User: The target is NAD kinase (nadK) from Syntrophomonas wolfei subsp. wolfei: MKIILVNNRFKENTEKKAQEIAGQLSALNVEVIIDNGLDEPYAGTVDFIMVLGGDGTMLRAARRYGQRAIPVLGVNMGTVGFLSNIEINELAEYLPLILREEYSLEARMMLEVAVFQQQSLLTRVFCLNELLLRSNSPRMLSFALEISGQKLEPYRGDGLIVSTTTGSTAYSLSAGGPIADPQLDAFIVTPVASHIINKRPLVVSPEREISLHLLEEREAIIGIDGQIKMDFGAENRVLIKRAPHPLLMVNLKAKPFFTSIDRSLQRQ

The starting antibody Fv is: VH: QVQLVESGGGVVQPGRSLRLSCTASGFTFSSYWVHWVRQAPGKGLEWVAAISYEGSNKYYAESVKGRFTISRDNSKNILFLQMDSLRLEDTAVYYCAKDRIYYSKSFYGMDVWGQGTLVTFSS VL: DIQMTQSPSSVSASVGDRVTITCRASQGIKSWLAWYQQKPGKAPKLLIYAASSLQSGVPSRFSGSGSGSDFTLTISSLQPEDFATYYCQQDNYRPLTFGGGTKVEHK

This is the structural model for those sequences.
């Protein structure tokens, strides 16, 4: 059995804990690959991914490995989030179940984001939470949103968020979007400080293709999961679709989504 | 310099055919929808046809459907309008124009126009 | 097809005047309306797109407003070079359709 162990090298105790867990797994004849974010994603075959940390570390793991249909377990190391399933001090209790594959999987929709410069594909990325289009200056953006080839009323404002249902509790929520059940597949389209009256968040079928482009020359930024930033201008277009594969989240311990919403909102 | 130049207009007899050309320069022709728009003498503007940046989607005004064919050669930066079964009501200055937005699936305004080519009839 | 009705068909004005031209669509077109200026013997020139967005190089005395079915082009202080015919055009539906034009001419 081969496991990838994902940690965040910028949190002091995660490196030590990752080595300790790797030693425990090796003693059980489990091959361990540590991914601390410094190297290229591991390209070989693996059976399981264990994420040590909070939601941010999970987002990186999802972008690196989410399209490979590998079970991913979130292990909380202190800060309560939406994407962890067990606590680090419970890992020893659940480890036999992990090794015997006695767990359930919850599918979480991901976005496929393709950014073009004129005719050329510049980059393709996958994300778990959201794409953010925002102004990179004090000036408002004027931009077009097309859903399956149909252009909507022009947007004028600070930007737009296209999120998954998992991302509904991230930037989309702060911008006024709805909280969505992460078991649903949908796009949530949330304006950011819209100047246009009656621009409301939209919930859109995951079968739709969404595209964005600027209507005027402006300096803008595309943000991915709050962790990747890219310049975006009048020569660019972005296409957003449901990714080919969902993130397969491991469920070892029952964590009812609706019960946890109150605790997460109190963290504000 | 961004430029569109029409050619191929002239005096024809009704029922005959004529082919208009529009040569593009100073921009990436293959990235934009392009249009034909006509204007009868002393009259307003009438949209005639549009063709997608890759050439696969074509749309026509009802008044010309079945008689006119829009096409493009992206390797030569040329837009064409093949006009068959010409009628007296087709008398106009014909303009080519580019849409302003790259790779769109819709129209966003015509920002660059040619100076036009005149199509008229002899008796 | 969407009928675009412009008013007035002509207006006589002097340099410095505020000129207002209206355009009405036969059904809702959202804010997908463009305004063009055309001088005799010349090609049209795009002034306004998406109802209110100014095309690059167009003076700020031109402004557009409206959404749905009713739209307005305003020239805040007419200049000698603004005597021309103005056309609205919807680009929400196919076929694209123009208004009949409004001629702005010397008083």
């Amino acid at each position: 059995m081969k496991i990838i162990l994902v940690n965040n090298r910028f949190k002091e105790n995660t490196e030590k804990k990752a080595q300790e867990i790797a030693g425990q797994l090796s003693a059980l004849n489990v091959e361990v690959i540590i991914d601390n974010g410094l190297d290229e994603p591991y390209a070989g075959t693996v059976d399981f991914i264990m994420v040590l940390g909070g939601d941010g570390t999970m987002l990186r793991a999802a972008r690196r490995y989410g399209q490979r249909a590998i079970p991913v377990l979130g292990v909380n190391m202190g800060t309560v989030g939406f994407l962890s399933n067990i606590e680090i001090n419970e890992l020893a209790e659940y480890l036999p179940l992990i090794l015997r594959e006695e767990y359930s999987l919850e599918a979480r929709m991901m976005l496929e984001v393709a950014v073009f410069q004129q005719q050329s594909l510049l980059t393709r990325v996958f994300c778990l939470n959201e794409l953010l289009l925002r102004s990179n200056s004090p000036r408002m953006l004027s931009f077009a949103l097309e859903i399956s080839g149909q252009k909507l009323e022009p947007y004028r404002g600070d930007g737009l968020i296209v999120s998954t249902t998992t991302g509904s509790t991230a930037y989309s929520l702060s911008a006024g979007g709805p909280i969505a059940d992460p078991q649903l597949d949908a796009f949530i389209v949330t304006p950011v400080a819209s100047h246009i009256i009656n621009k409301r968040p939209l919930v859109v079928s995951p079968e739709r293709e969404i595209s964005l482009h600027l209507l005027e020359e402006r300096e803008a930024i595309i943000g991915i999961d709050g962790q990747i930033k890219m310049d975006f201008g009048a020569e660019n277009r972005v296409l957003i679709k449901r990714a080919p594969h969902p993130l397969l989240m491991v469920n070892l311990k029952a964590k009812p989504f609706f019960t946890s919403i109150d605790r997460s909102l109190q963290r504000q | 310099q961004v430029q569109l130049v029409e050619s191929g207009g002239g005096v024809v007899q009704p029922g005959r055919s004529l082919r208009l050309s529009c040569t593009a320069s100073g921009f990436t022709f293959s990235s934009y929808w392009v249009h034909w728009v006509r204007q009868a003498p002393g009259k307003g503007l009438e949209w005639v046809a549009a063709i997608s940046y890759e050439g696969s989607n074509k749309y026509y005004a009802e008044s010309v459907k079945g008689r006119f064919t829009i096409s493009r050669d992206n390797s030569k930066n040329i837009l064409f309008l093949q006009m068959d079964s010409l009628r007296l009501e087709d008398t106009a200055v014909y303009y080519c124009a580019k849409d302003r937005i790259y790779y769109s699936k819709s129209f966003y305004g015509m920002d660059v126009w040619g100076q036009g080519t005149l199509v008229t009839f002899s008796s | 097809d969407i009928q675009m009705t412009q008013s007035p068909s002509s207006v006589s004005a002097s340099v410095g005047d505020r000129v207002t031209i209206t355009c009405r669509a036969s059904q809702g077109i959202k804010s997908w309306l463009a305004w063009y200026q055309q001088k005799p013997g010349k090609a049209p020139k795009l002034l306004i797109y998406a109802a209110s967005s100014l095309q690059s190089g167009v003076p700020s005395r031109f402004s557009g407003s409206g959404s749905g079915s009713d739209f307005t082009l305003t020239i805040s202080s007419l200049q000698p070079e603004d005597f021309a015919t103005y056309y609205c055009q919807q680009d929400n539906y196919r076929p694209l359709t123009f208004g009949g034009g409004t001629k702005v001419e010397h008083k």

Where do they meet?

Advisor: On a patch of target strands and loops. CDR-H3 reaches Q119, E146, K151, H213 and R237, while VL covers K151 to P154, R156, L215 and E216. Numbering is sequential along each chain, and residues without VH or VL belong to the target. All structures and outcomes here are computed, not measured.

User: What do VL Y49→F and VL A50→E do to binding?

Advisor: Predicted binding weakens, so the starting design remains the current lead. Framework residue VL Y49 hydrogen-bonds to the L215 backbone, and the backbone of VL A50, in CDR-L2, bonds to R156. The candidate has no reliable pose, so neither the lost hydroxyl nor the added charge can be singled out.

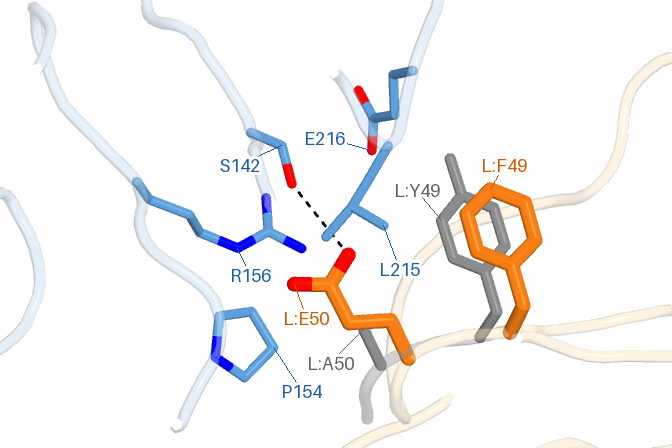
VL Y49→F and VL A50→E, old side chains gray and new orange, with target R156 and L215 in blue. Throughout, dashed lines are the polar contacts of just the one model drawn; only those that persist from model to model count as bonds in the text.

User: Is the candidate with VH W33→G and VH S106→E a stronger binder?

Advisor: Yes, it is predicted stronger, and both edits stay. In CDR-H3, VH E106 keeps serine's contact with K151, bonds to that residue's backbone and reaches Q150. VH position 33, in CDR-H1, has no stable contact either way. Elsewhere, VH S104 gains a hydrogen bond to E146, while VH K105 loses its salt bridge to E209.

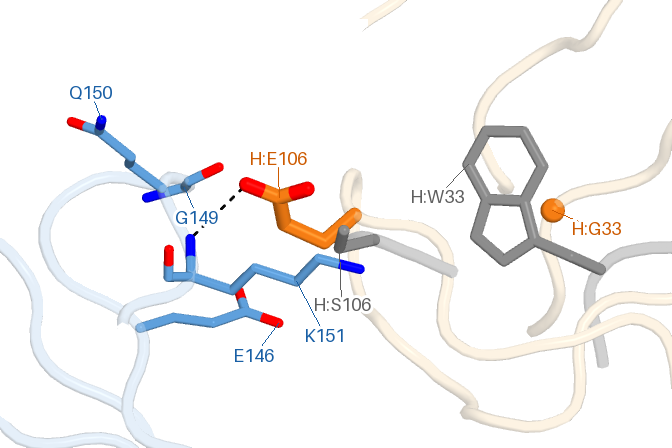
VH W33→G and VH S106→E, with target Q150 and K151.

User: Which way does affinity move with VH S104→D?

Advisor: Sharply downward in the prediction, so serine stays. Its hydrogen bond to E146 gives way to a complex that cannot be placed confidently. Putting one carboxylate beside another probably causes repulsion.

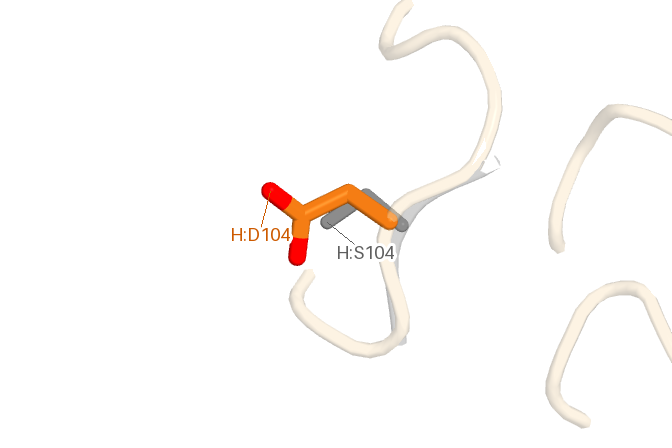
VH S104→D, with the old binder laid onto the new pose.

User: What follows from reverting with VH E106→S?

Advisor: Modelled binding becomes much stronger, making this the current lead. Serine touches only K151, but VH Y32, VH I101 and VH Y102 gain packing on Q119, R237 and F116, respectively. A small neutral residue may sit better near acidic E146. Only VH W33→G now differs from the start, which isolates it as beneficial, presumably through an indirect effect.

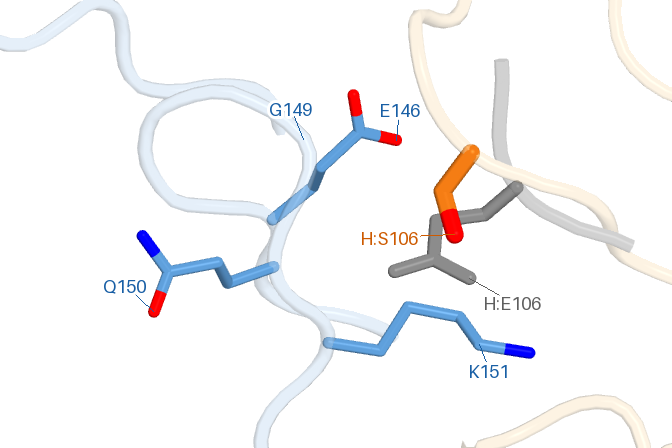
VH E106→S, with target E146, Q150 and K151.

User: Do VH S104→P, VH S106→A and VL S53→H beat the current lead?

Advisor: No, predicted binding is weaker, and none is kept. VH A106 adds contacts with E146 and G149, and VL H53 in CDR-L2 adds a bond to S142. However, VH P104 only grazes E146 and R237. Losing serine's bond to E146 or stiffening the loop could outweigh the gains, though no edit is isolated.

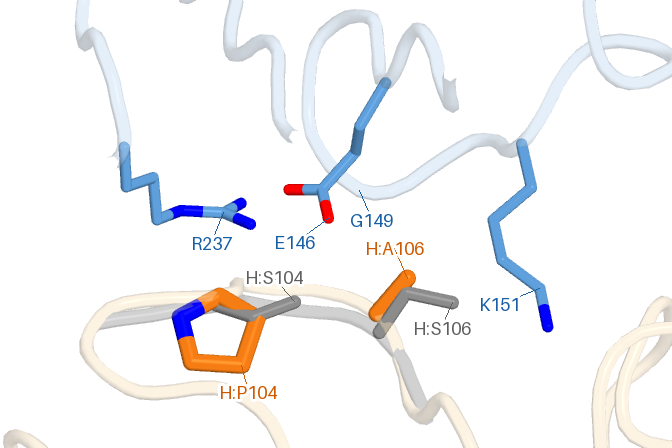
VH S104→P and VH S106→A, with target E146, G149, K151 and R237.

User: Where does affinity go with VH Y32→F, VH I101→V and VL S53→F?

Advisor: Slightly upward, as computed, and all three carry forward. VH F32 in CDR-H1 still rests against Q119, without tyrosine's hydrogen bond, and VH V101 retains H213 and R237. VL F53 trades a bond to the L215 backbone for packing against S142, L215 and E216. That broader surface may help, but credit belongs to the set.

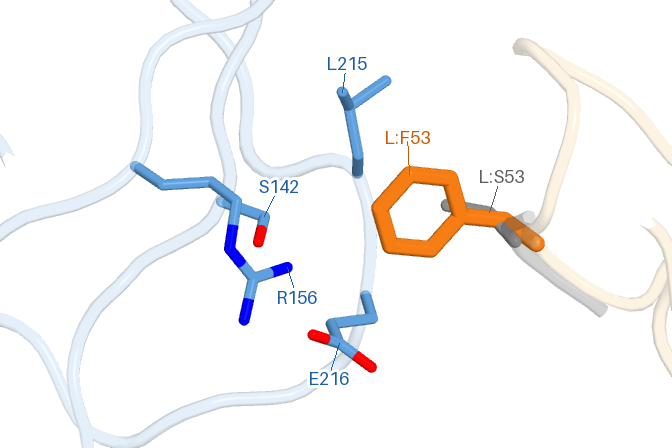
VL S53→F, with target S142, L215 and E216.

User: How do VH V101→I, VL A34→N and VL Y93→N affect binding?

Advisor: Predicted binding is essentially unchanged, so the current lead holds. Either branched side chain at VH 101 lies against H213 and R237. VL positions 34 and 93, in CDR-L1 and CDR-L3, make no lasting target contact before or after.

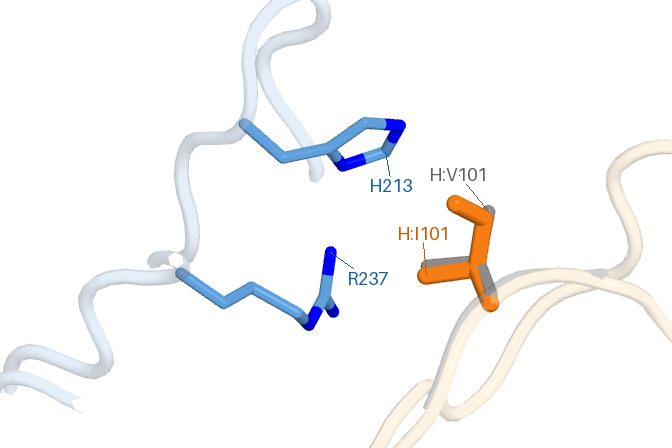
VH V101→I, with target H213 and R237.

User: Does VH K105→H make a stronger binder?

Advisor: No, it is predicted far weaker and is dropped. Lysine, in the current lead, makes a salt bridge to E209 and a backbone bond to E146; histidine holds neither. The pose shifts, with VH F32 leaving Q119 and VH V101 leaving R237, while VH Y53 meets both. The contacts do not establish what drives that shift.

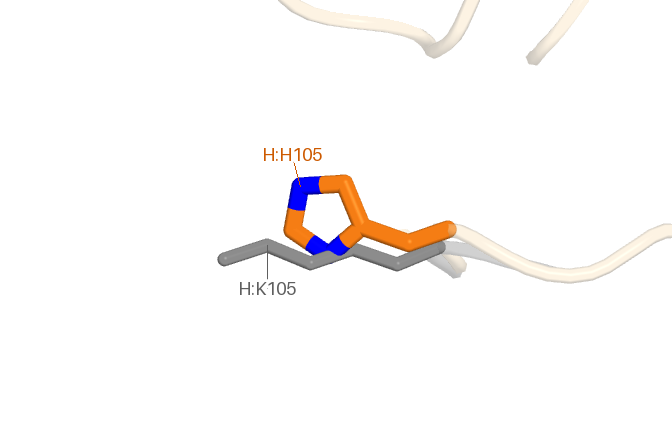
VH K105→H, with the old binder superimposed on the new pose.

User: Which direction does affinity take with VH Y103→H?

Advisor: It stays put in the prediction, and tyrosine is retained. Histidine preserves this CDR-H3 position's packing against F116 and Q119 and its backbone bond to R237. The hydrogen bond to the Q119 backbone disappears, suggesting that the ring matters more than the hydroxyl.

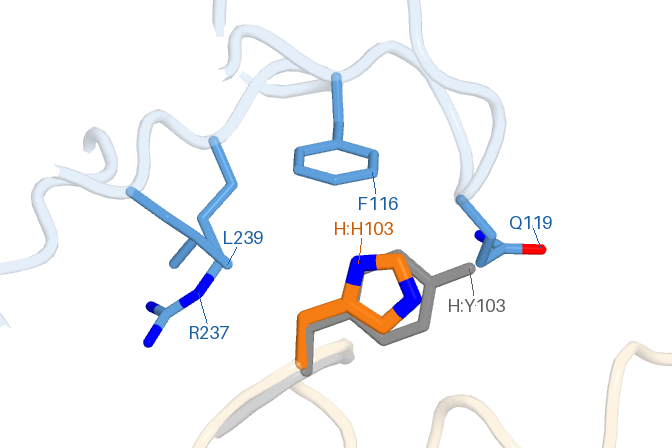
VH Y103→H, with target F116, Q119 and R237.

User: What happens to binding when VH V101→I accompanies VH K105→H?

Advisor: Computed binding stays about level, and the current lead stands. VH H105 loses the E209 salt bridge but keeps its backbone bond to E146, and VH I101 keeps H213 and R237. The salt bridge thus looks dispensable when the loop stays seated. Why histidine is tolerated alongside isoleucine is unclear.

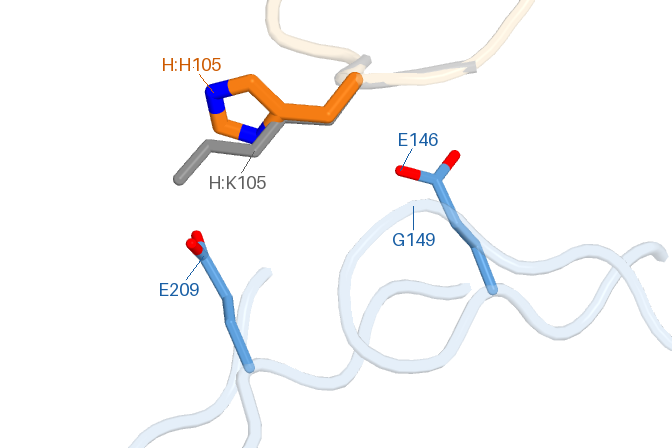
VH K105→H, with target E146, G149 and E209.

User: Is the candidate with VH G33→N, VH S106→A and VL Y93→N stronger?

Advisor: No, it is predicted equivalent and is not adopted. VH A106 still touches K151 but gives up serine's contact with G149. Neither asparagine steadily engages the target, nor do the residues they replace.

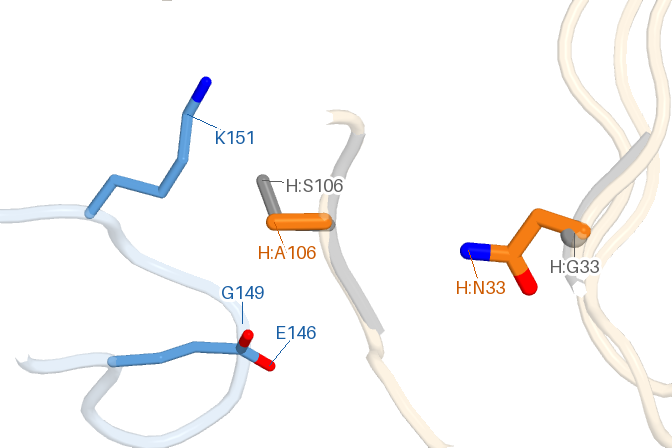
VH S106→A and VH G33→N, with target E146, G149 and K151.

User: How does affinity move with VH K105→H, VH S106→A and VL S52→K?

Advisor: Modelled affinity rises slightly, and all three join the current lead. VH H105 keeps the backbone bond to E146 without the salt bridge, while VH A106 packs against E146 as well as G149 and K151, perhaps steadying the loop. In CDR-L2, VL K52 replaces a serine with no stable contact and puts positive charge near R156, which should be unfavorable. No single edit can claim the gain.

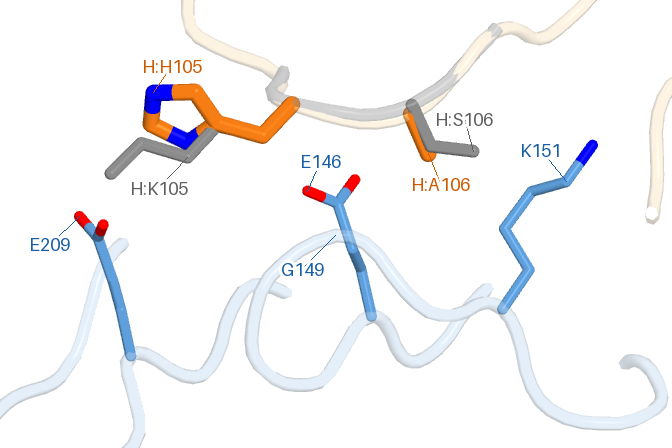
VH S106→A and VH K105→H, with target E146, G149, K151 and E209.

User: What consequence do VH H105→T and VL R94→H have?

Advisor: Practically none for predicted binding, so neither is kept. VH T105 loses the backbone bond and merely brushes E146 and G149. In CDR-L3, VL H94 loses arginine's bond to the G149 backbone. The contacts do not explain why these losses cost so little.

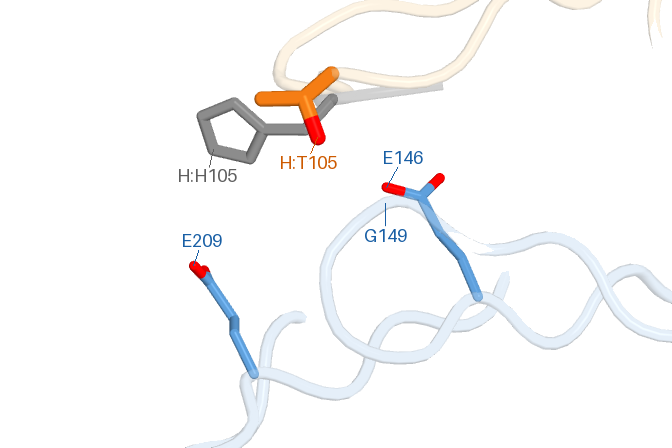
VH H105→T, with target E146 and G149.

User: Do VH S104→N and VL F53→Y give a stronger binder?

Advisor: No, a weaker one by prediction, and both are dropped. VH N104 keeps a bond to E146 and adds one to S211, while VL Y53 keeps its packing and bonds to S142. Yet VH Y102 loses two hydrogen bonds with R237. The larger asparagine may displace CDR-H3, though the two edits cannot be separated.

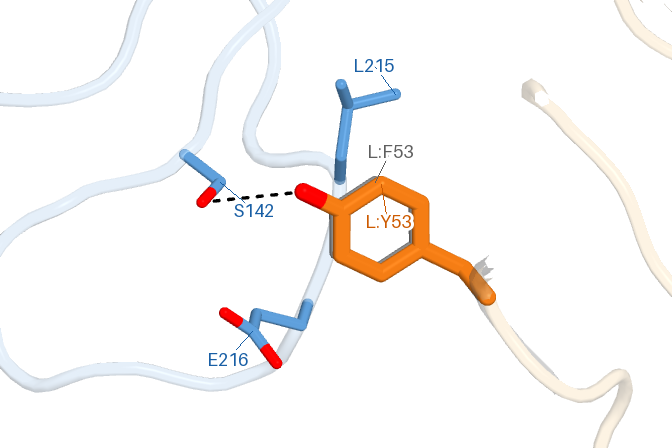
VL F53→Y, with target S142, L215 and E216.

User: Which design is best overall?

Advisor: The one carrying VH Y32→F, VH W33→G, VH I101→V, VH K105→H, VH S106→A, VL S52→K and VL S53→F. It is predicted to bind far better than the start, with a confidently modelled interface. Its sequence is: VH: QVQLVESGGGVVQPGRSLRLSCTASGFTFSSFGVHWVRQAPGKGLEWVAAISYEGSNKYYAESVKGRFTISRDNSKNILFLQMDSLRLEDTAVYYCAKDRVYYSHAFYGMDVWGQGTLVTFSS VL: DIQMTQSPSSVSASVGDRVTITCRASQGIKSWLAWYQQKPGKAPKLLIYAAKFLQSGVPSRFSGSGSGSDFTLTISSLQPEDFATYYCQQDNYRPLTFGGGTKVEHK

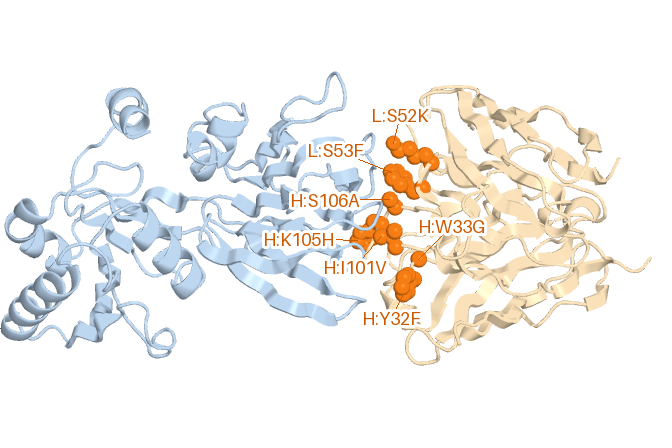
The final complex, target pale blue and binder pale orange, with side chains that differ from the start as orange spheres.

User: What does this target want from a binder?

Advisor: The predictions favor rings at VH 32, 102 and 103 against the F116 to Q119 stretch, valine or isoleucine at VH 101 against H213 and R237, and serine at VH 104 bonding to E146. They prefer serine or alanine at VH 106, and something smaller than tryptophan at VH 33. VL Y49 and VL F53 cover L215, while VH Y108, VL W32 and VL D91 surround K151, although those three are never varied.

They argue against acidic residues at VH 104 or 106. Proline or asparagine at VH 104 and the pairing of VL Y49→F with VL A50→E also fare poorly, though only as combined edits. Histidine at VH 105 depends on its accompanying edits, so check that CDR-H3 stays seated.